# Changing a minibinder against thioredoxin, one residue at a time

Target, thioredoxin from the Terrabacteria group: MMSNVKEFTDENFDIELKNTTDPVIVDFFAPWCGHCRTQGPIIDKLADELDGKAVVAKLNVDENREKAAEFFISGIPAILVFKNGKLVEQKAGVQQLEELKKLVSKHENN

Starting minibinder: SHYEFLLKTLEYVMEKNRPEYEKHKGDVDRAFELVKQGRFKEGLDILARLVKENPDDKFLIQMYKIVANAVKAQQ

Structure prediction before any mutation:
Amino acid sequence: MMSNVKEFTDENFDIELKNTTDPVIVDFFAPWCGHCRTQGPIIDKLADELDGKAVVAKLNVDENREKAAEFFISGIPAILVFKNGKLVEQKAGVQQLEELKKLVSKHENN
Amino acid sequence: SHYEFLLKTLEYVMEKNRPEYEKHKGDVDRAFELVKQGRFKEGLDILARLVKENPDDKFLIQMYKIVANAVKAQQ
């Protein structure tokens, strides 16, 4: 089954940001995090709804500590939005679908 | 847990930046111990002083920002 949620890693993060001018939204998560398991299905739905309009991704902080440290992540889930390679939104905790859509739409045309 | 994630992130930053950490080991260890005890603001105060005294030290700035974000999350 294909997923519209891309997997970002310490190795591909910067390249993935450079490969698009669309907004990029990244769910920083870990398997041990209960609230992250709540966030995951919402991210899946967002990816389906925004296919072709934004890049929706996830990053496992247990396997990718460099990026978690780079963005000063102190708690998860954390939702980061990038545009033109720059961080433009950072939210802590579970974000509902409509809030995620707002975060992305703020940056769709810039 | 968020607490355990915070501690592992700080440990990663200290390991990645061994020379800078060793230069400030006494104060950084004290700040880290306060964070381990849940005394995030007290740990942050030490890191804030270190950053003020060493404004170009990227290691200290990274440590400070991570703990500052943790303090913000408590509020």
């Amino acid at each position: 089954m294909m997923s519209n949620v891309k997997e970002f890693t310490d190795e591909n993060f910067d390249i993935e940001l450079k490969n698009t001018t669309d907004p990029v939204i990244v769910d920083f998560f870990a398997p041990w995090c209960g609230h992250c398991r709540t966030q995951g299905p919402i991210i899946d739905k967002l990816a389906d709804e925004l296919d072709g309009k934004a890049v929706v991704a996830k990053l496992n902080v247990d396997e990718n500590r460099e990026k978690a440290a780079e963005f000063f992540i102190s708690g998860i889930p954390a939702i980061l939005v990038f545009k033109n390679g720059k961080l433009v939104e950072q939210k802590a905790g579970v974000q509902q679908l409509e809030e995620l859509k707002k975060l992305v739409s703020k940056h769709e045309n810039n | 847990s968020h607490y355990e994630f915070l501690l592992k992130t700080l440990e990663y930053v200290m390991e990645k930046n061994r020379p800078e950490y060793e230069k400030h080991k006494g104060d950084v260890d004290r700040a880290f111990e306060l964070v381990k005890q849940g005394r995030f603001k007290e740990g942050l105060d030490i890191l804030a002083r270190l950053v003020k005294e060493n404004p170009d030290d990227k290691f200290l700035i990274q440590m400070y920002k991570i703990v500052a974000n943790a303090v913000k999350a408590q509020q």

All structures and effects described here were predicted by computation, and none rests on a binding measurement.

## 1. F5A

The starting design was the first reference. In its first helix, F5 lay against target residues W32, V61 and I73 through I76, and F5A cut this ring back to a methyl group. The predicted effect was strongly positive, and the variant became the reference.

A5 touched only target G75 and I76, but its neighbours rearranged. Binder E4 met target W32, and binder L6 met target S74, forming a backbone-to-backbone hydrogen bond, while binder H2 lost its hold on G75 and I76. The rigid ring may have kept the helix from settling against these loops.

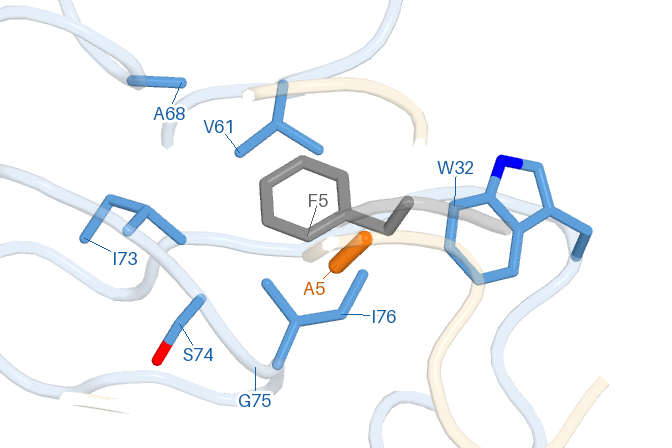
F5A near target W32, V61 and I73 through I76, with the old side chain gray, the new one orange and target residues blue. Throughout, dashed lines are the polar contacts of just the one model drawn; the discussion ignores those that don't recur across predictions.

## 2. H2Y

H2Y placed tyrosine near the binder's amino terminus, where histidine now had no lasting contact with the target. The predicted effect was negative. Tyrosine found no steady partner either, so the contacts did not explain the decline.

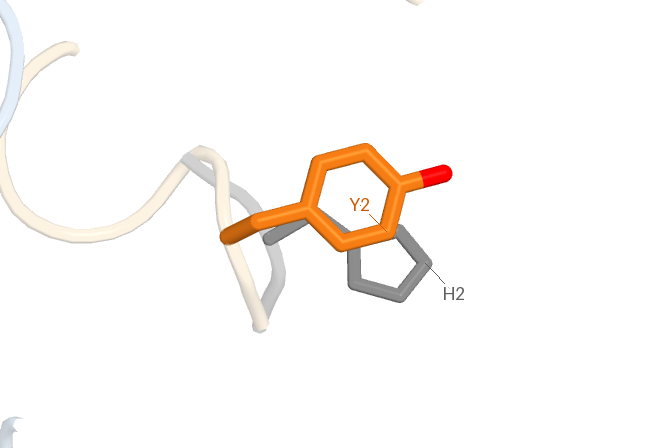
H2Y, with no target residue near enough to be drawn.

## 3. A5N

Binder A5, resting on target G75 and I76, was changed to polar asparagine. This had a large negative predicted effect.

N5 touched target W32 and I76 and hydrogen-bonded to R65 and the backbone of I73 and S74. However, binder L6 lost target S74, and binder K8 exchanged its backbone hydrogen bond to target R65 for a close approach of like charges. The amide probably satisfied its polar groups at its neighbours' expense.

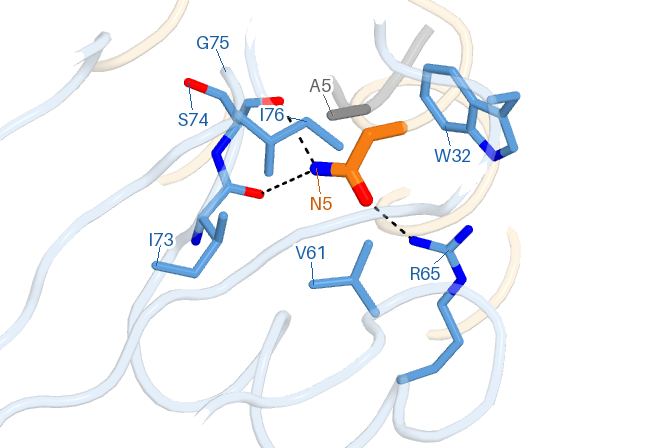
A5N among target W32, R65, I73, S74 and I76.

## 4. K65W

In the binder's fourth helix, K65 leaned on target F72. K65W replaced its flexible chain with a broad indole ring, and the predicted effect was strongly negative. No reliable arrangement of the complex emerged. Aromatic rings often pair well, but this site may have lacked room for one or needed the charge.

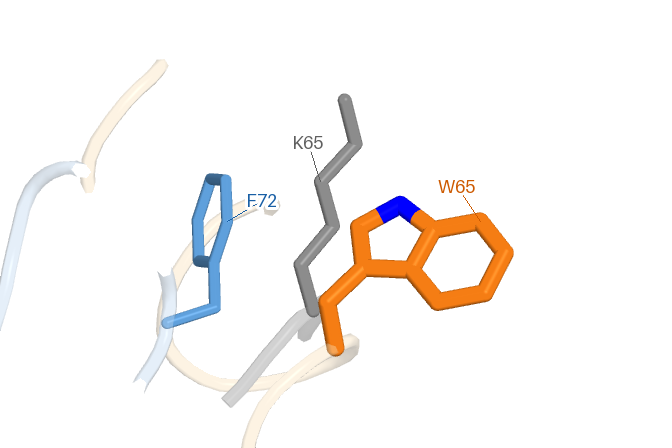
K65W beside target F72.

## 5. N69Y

Binder N69, also in the fourth helix, hydrogen-bonded to the backbone of target F72. For N69Y, the predicted effect was negative.

Tyrosine touched F72 without making that bond, and binder Q62 lost its packing with target A69. Nonpolar contact was apparently a poor substitute for an amide matched to the loop's backbone.

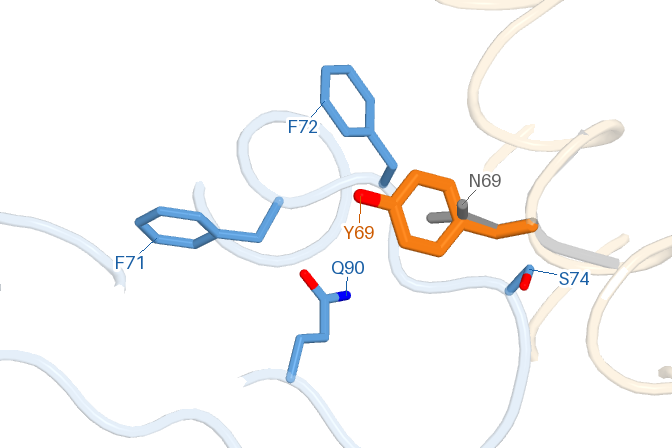
N69Y near target F71, F72, S74 and Q90.

## 6. T9Y

Binder T9, in the first helix, touched target A69 and hydrogen-bonded to the backbone of I73. Changing it to tyrosine had a strongly negative predicted effect, and the binder could no longer be placed with confidence. Tyrosine retains a hydroxyl, but carries it on a long ring that probably could not fit where threonine had.

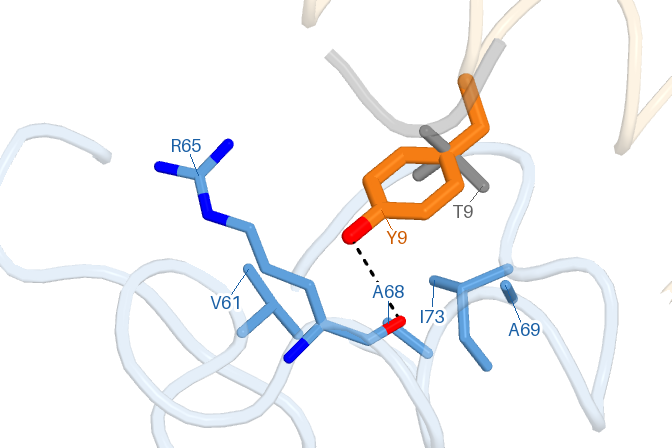
T9Y near target R65, A68, A69 and I73.

## 7. A5M

A5M extended the binder's small contact with target G75 and I76 into a long, flexible, nonpolar chain. The predicted effect was about neutral, and alanine stayed.

M5 reached the same target residues as the original phenylalanine. Meanwhile, binder K8 lost its salt bridge to target D62, and binder Q62 its packing with target A69. Gains and losses may have cancelled, with methionine bending to a surface that suited a rigid ring poorly.

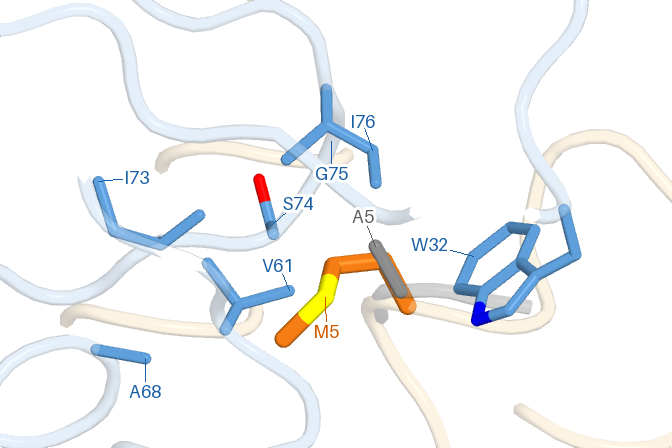
A5M among target W32, V61 and I73 through I76.

## 8. Y12H

Binder Y12, in the first helix, lay across R65, E66 and A69 of a target helix. Y12H offered a smaller, more polar ring. The predicted effect was negative and large.

Histidine still touched target R65 and hydrogen-bonded to E66, but left A69, as did the packing from binder Q62. Binder K8 lost its backbone bond to target R65 and came close to its positive charge. Broad coverage of this helix seemed more valuable than an added hydrogen bond.

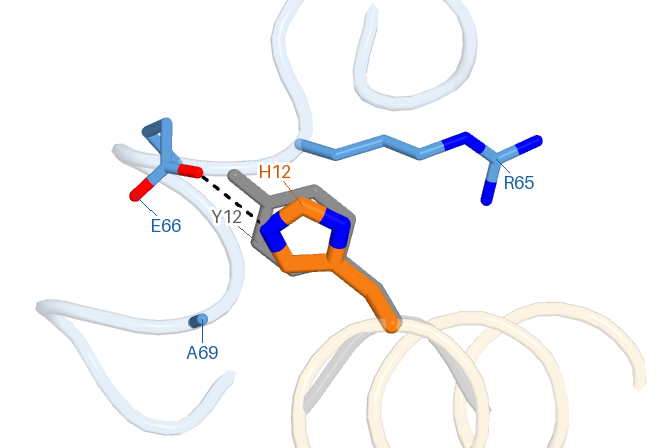
Y12H against target R65, E66 and A69.

## 9. Q62N

From the fourth helix, binder Q62 touched target A69 and F72 and hydrogen-bonded to the backbone of A69. Q62N kept the amide but removed a methylene group. A strongly negative effect was predicted. Asparagine only grazed F72, suggesting that it was too short to span the gap.

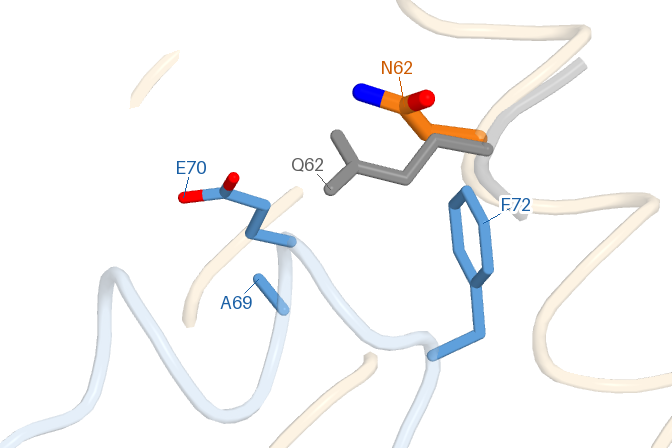
Q62N near target A69, E70 and F72.

## 10. A5G

A5G removed the binder methyl group that met target G75 and I76. The predicted effect was strongly negative.

Glycine made only faint contact with target W32 and S74, and binder K8 lost its backbone bond to target R65. Some nonpolar filling was probably needed here, and glycine's flexibility may also have weakened the helix.

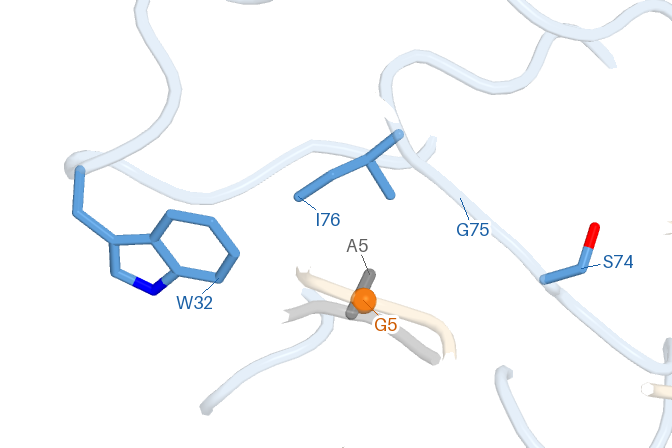
A5G near target W32, S74, G75 and I76.

## 11. K8W

Binder K8, in the first helix, formed a salt bridge with target D62, while its backbone hydrogen-bonded to target R65. With K8W, the predicted effect was strongly negative.

Tryptophan kept the backbone bond and lay against R65, but could not form the salt bridge, and binder Q62 lost its packing with target A69. Lost charge pairing probably contributed. Since A5M had shed the same bridge without a net penalty, the ring's bulk may also have mattered.

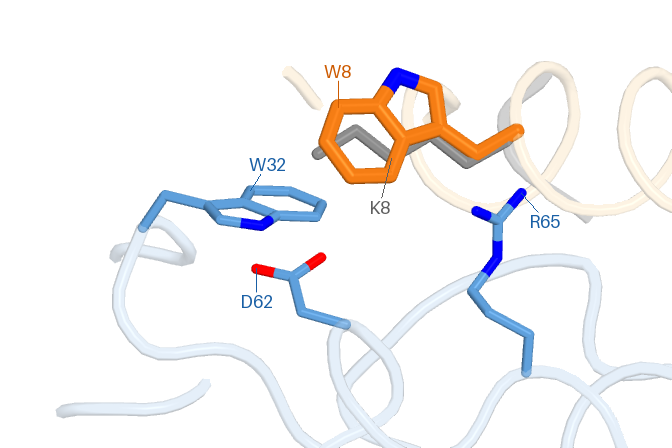
K8W near target W32, D62 and R65.

## 12. L6K

Binder L6 touched target S74 and shared a backbone hydrogen bond with it. L6K put a positive charge at this first-helix position. Its predicted effect was large and negative, leaving the binding arrangement uncertain. Burying a charge against the uncharged loop, or losing leucine's packing within the binder, could have been responsible.

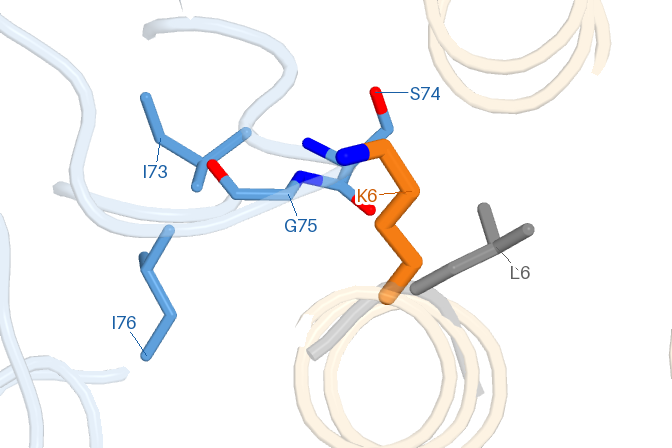
L6K, laid onto the reference's pose, beside target I73 through I76.

## 13. Y12K

Y12K replaced the binder ring covering target R65, E66 and A69 with lysine. The predicted effect was strongly negative, and no dependable complex was obtained. Lysine might have paired with E66, but it would also have neighboured the positive R65. Like histidine, it probably could not replace tyrosine's broad face.

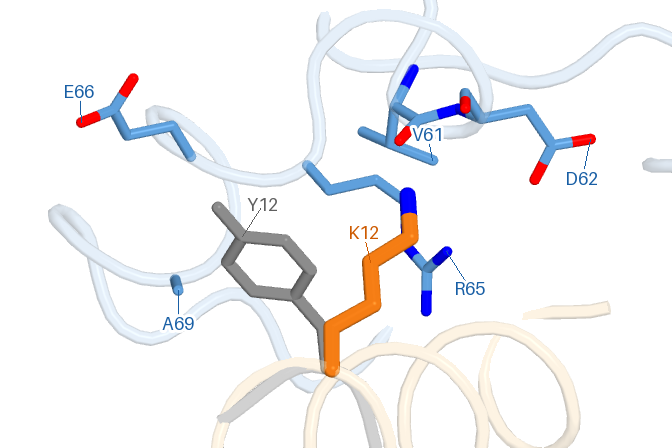
Y12K, laid onto the reference's pose, near target D62, R65, E66 and A69.

## 14. T9L

Binder T9, touching target A69 and bonded to the backbone of I73, was changed to leucine. The prediction showed a large negative effect, with no trustworthy placement of the binder. Leucine is bulkier and has no side-chain hydrogen-bonding group. Together with T9Y, this suggested a tight site requiring a compact polar residue.

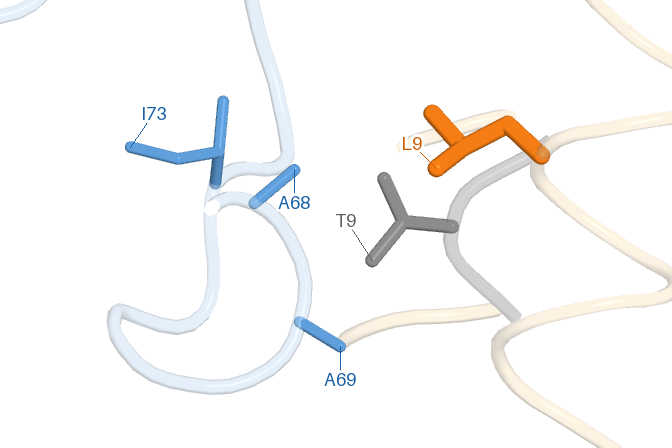
T9L near target A68, A69 and I73.

## 15. K8Y

K8Y exchanged the binder lysine, with its salt bridge to target D62 and backbone bond to target R65, for tyrosine. The predicted effect was strongly negative.

Tyrosine touched both residues, kept the bond to R65 and added one to the backbone of D62. Despite these contacts, it fared poorly, as tryptophan had. A slender, positive side chain seemed better suited to this spot than a neutral ring.

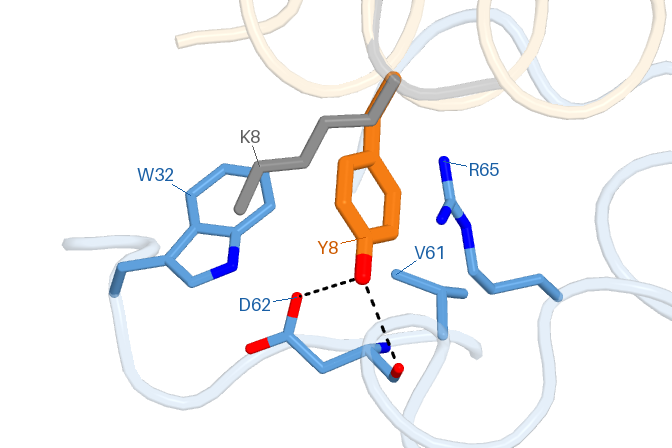
K8Y near target W32, D62 and R65.

## 16. T9N

T9N substituted an amide for the binder threonine that touched target A69 and bonded to the backbone of I73. The predicted effect was positive, and this variant, carrying F5A and T9N, became the reference.

N9 preserved both interactions and added a hydrogen bond to the backbone of target A68, although binder L6 lost its backbone bond to target S74. A compact amide can both donate and accept hydrogen bonds, which probably let it link the target's helix and adjoining loop.

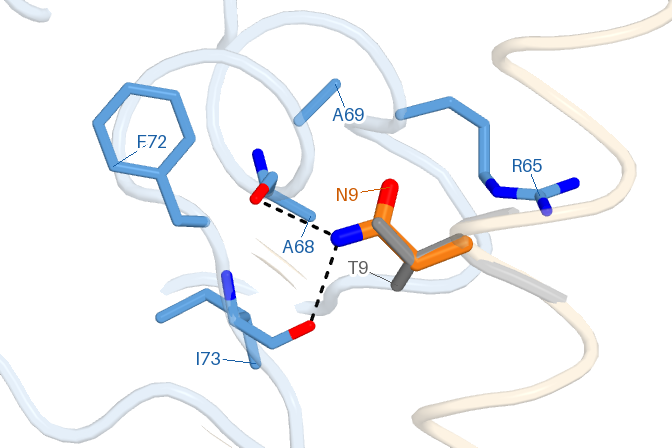
T9N among target A68, A69, F72 and I73.

## 17. H2Y

In the new reference, binder H2 just brushed target H35. H2Y was tested in this setting, and its predicted effect was negative. Tyrosine had no persistent contact with the target. Losing so faint a touch was an unconvincing explanation, particularly as the same change had been unfavorable without it.

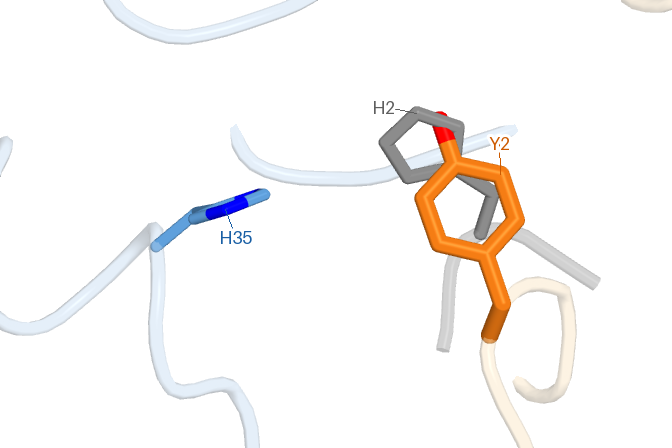
H2Y near target H35.

## 18. Q62M

Binder Q62 touched target A69 and F72 and bonded to the backbone of A69. Q62M supplied a nonpolar chain of similar length. The predicted effect was roughly neutral, so glutamine was retained.

Methionine lost A69 but remained against F72. Set beside Q62N, this suggested that reaching F72 mattered more than having an amide.

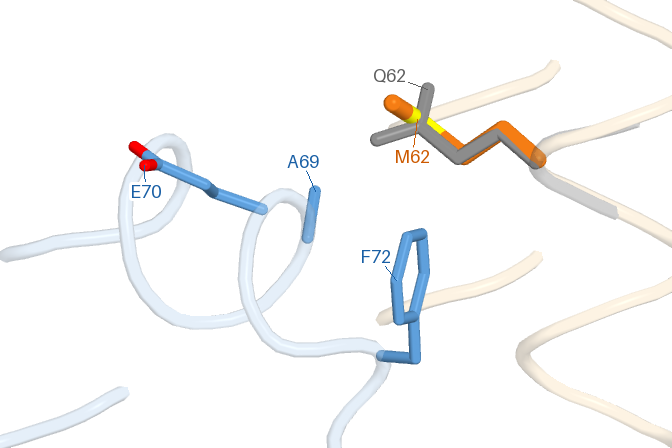
Q62M near target A69, E70 and F72.

## 19. K65R

K65R changed the binder lysine lying against target F72 to arginine. Essentially no effect was predicted, and the reference stood. Arginine kept the contact, probably because, unlike tryptophan, it shares lysine's flexible stem and positive tip.

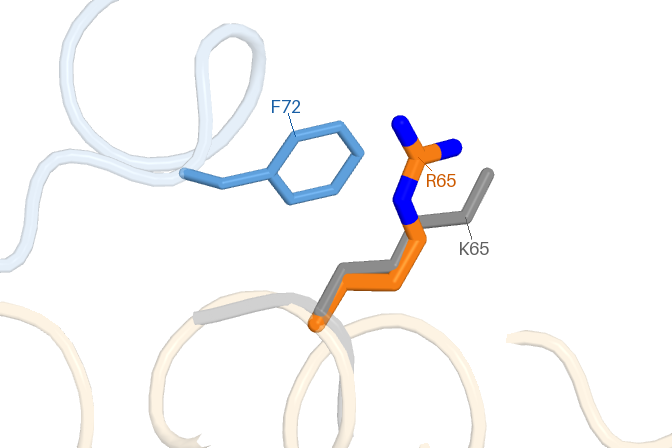
K65R beside target F72.

## What the predictions favored

The best design was variant 16, combining F5A and T9N. Its modelled interface was confident, and the predicted effect relative to the start was strongly positive.

Final minibinder: SHYEALLKNLEYVMEKNRPEYEKHKGDVDRAFELVKQGRFKEGLDILARLVKENPDDKFLIQMYKIVANAVKAQQ

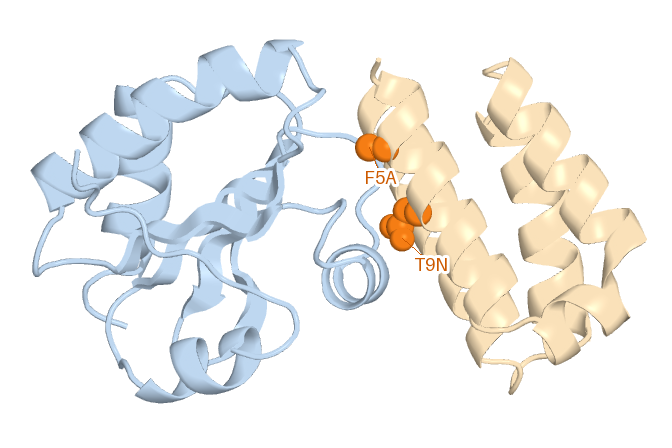
The final complex, with the target pale blue, the binder pale orange and side chains that differ from the start as orange spheres.

Along the binder's first helix, the predictions favored a modest or flexible nonpolar residue at position 5, facing target G75 and I76. Alanine and methionine served about equally, whereas phenylalanine, asparagine and glycine did much worse. Position 9 favored a compact polar group, with asparagine best, bonding to the backbone of target A68 and I73. Around these, the models preferred leucine at 6 against target S74, lysine at 8 beside target D62, and tyrosine at 12 across target R65, E66 and A69.

The fourth helix gathered around target F72. Binder position 62 needed the reach of glutamine or methionine, position 65 accepted lysine or arginine, and position 69 favored asparagine bonded to the target backbone. Binder I66 also touched F72, while binder E4 met target W32 and the backbone of binder A70 bonded to target S74, but these positions were never varied.

The predictions argued against large rings at binder positions 2, 5, 8, 9, 65 and 69, leucine at 9, lysine at 6, histidine or lysine at 12, and a shortened chain at 62. They favored side chains sized to their sites, with polar groups that reached the target's backbone without displacing their neighbours.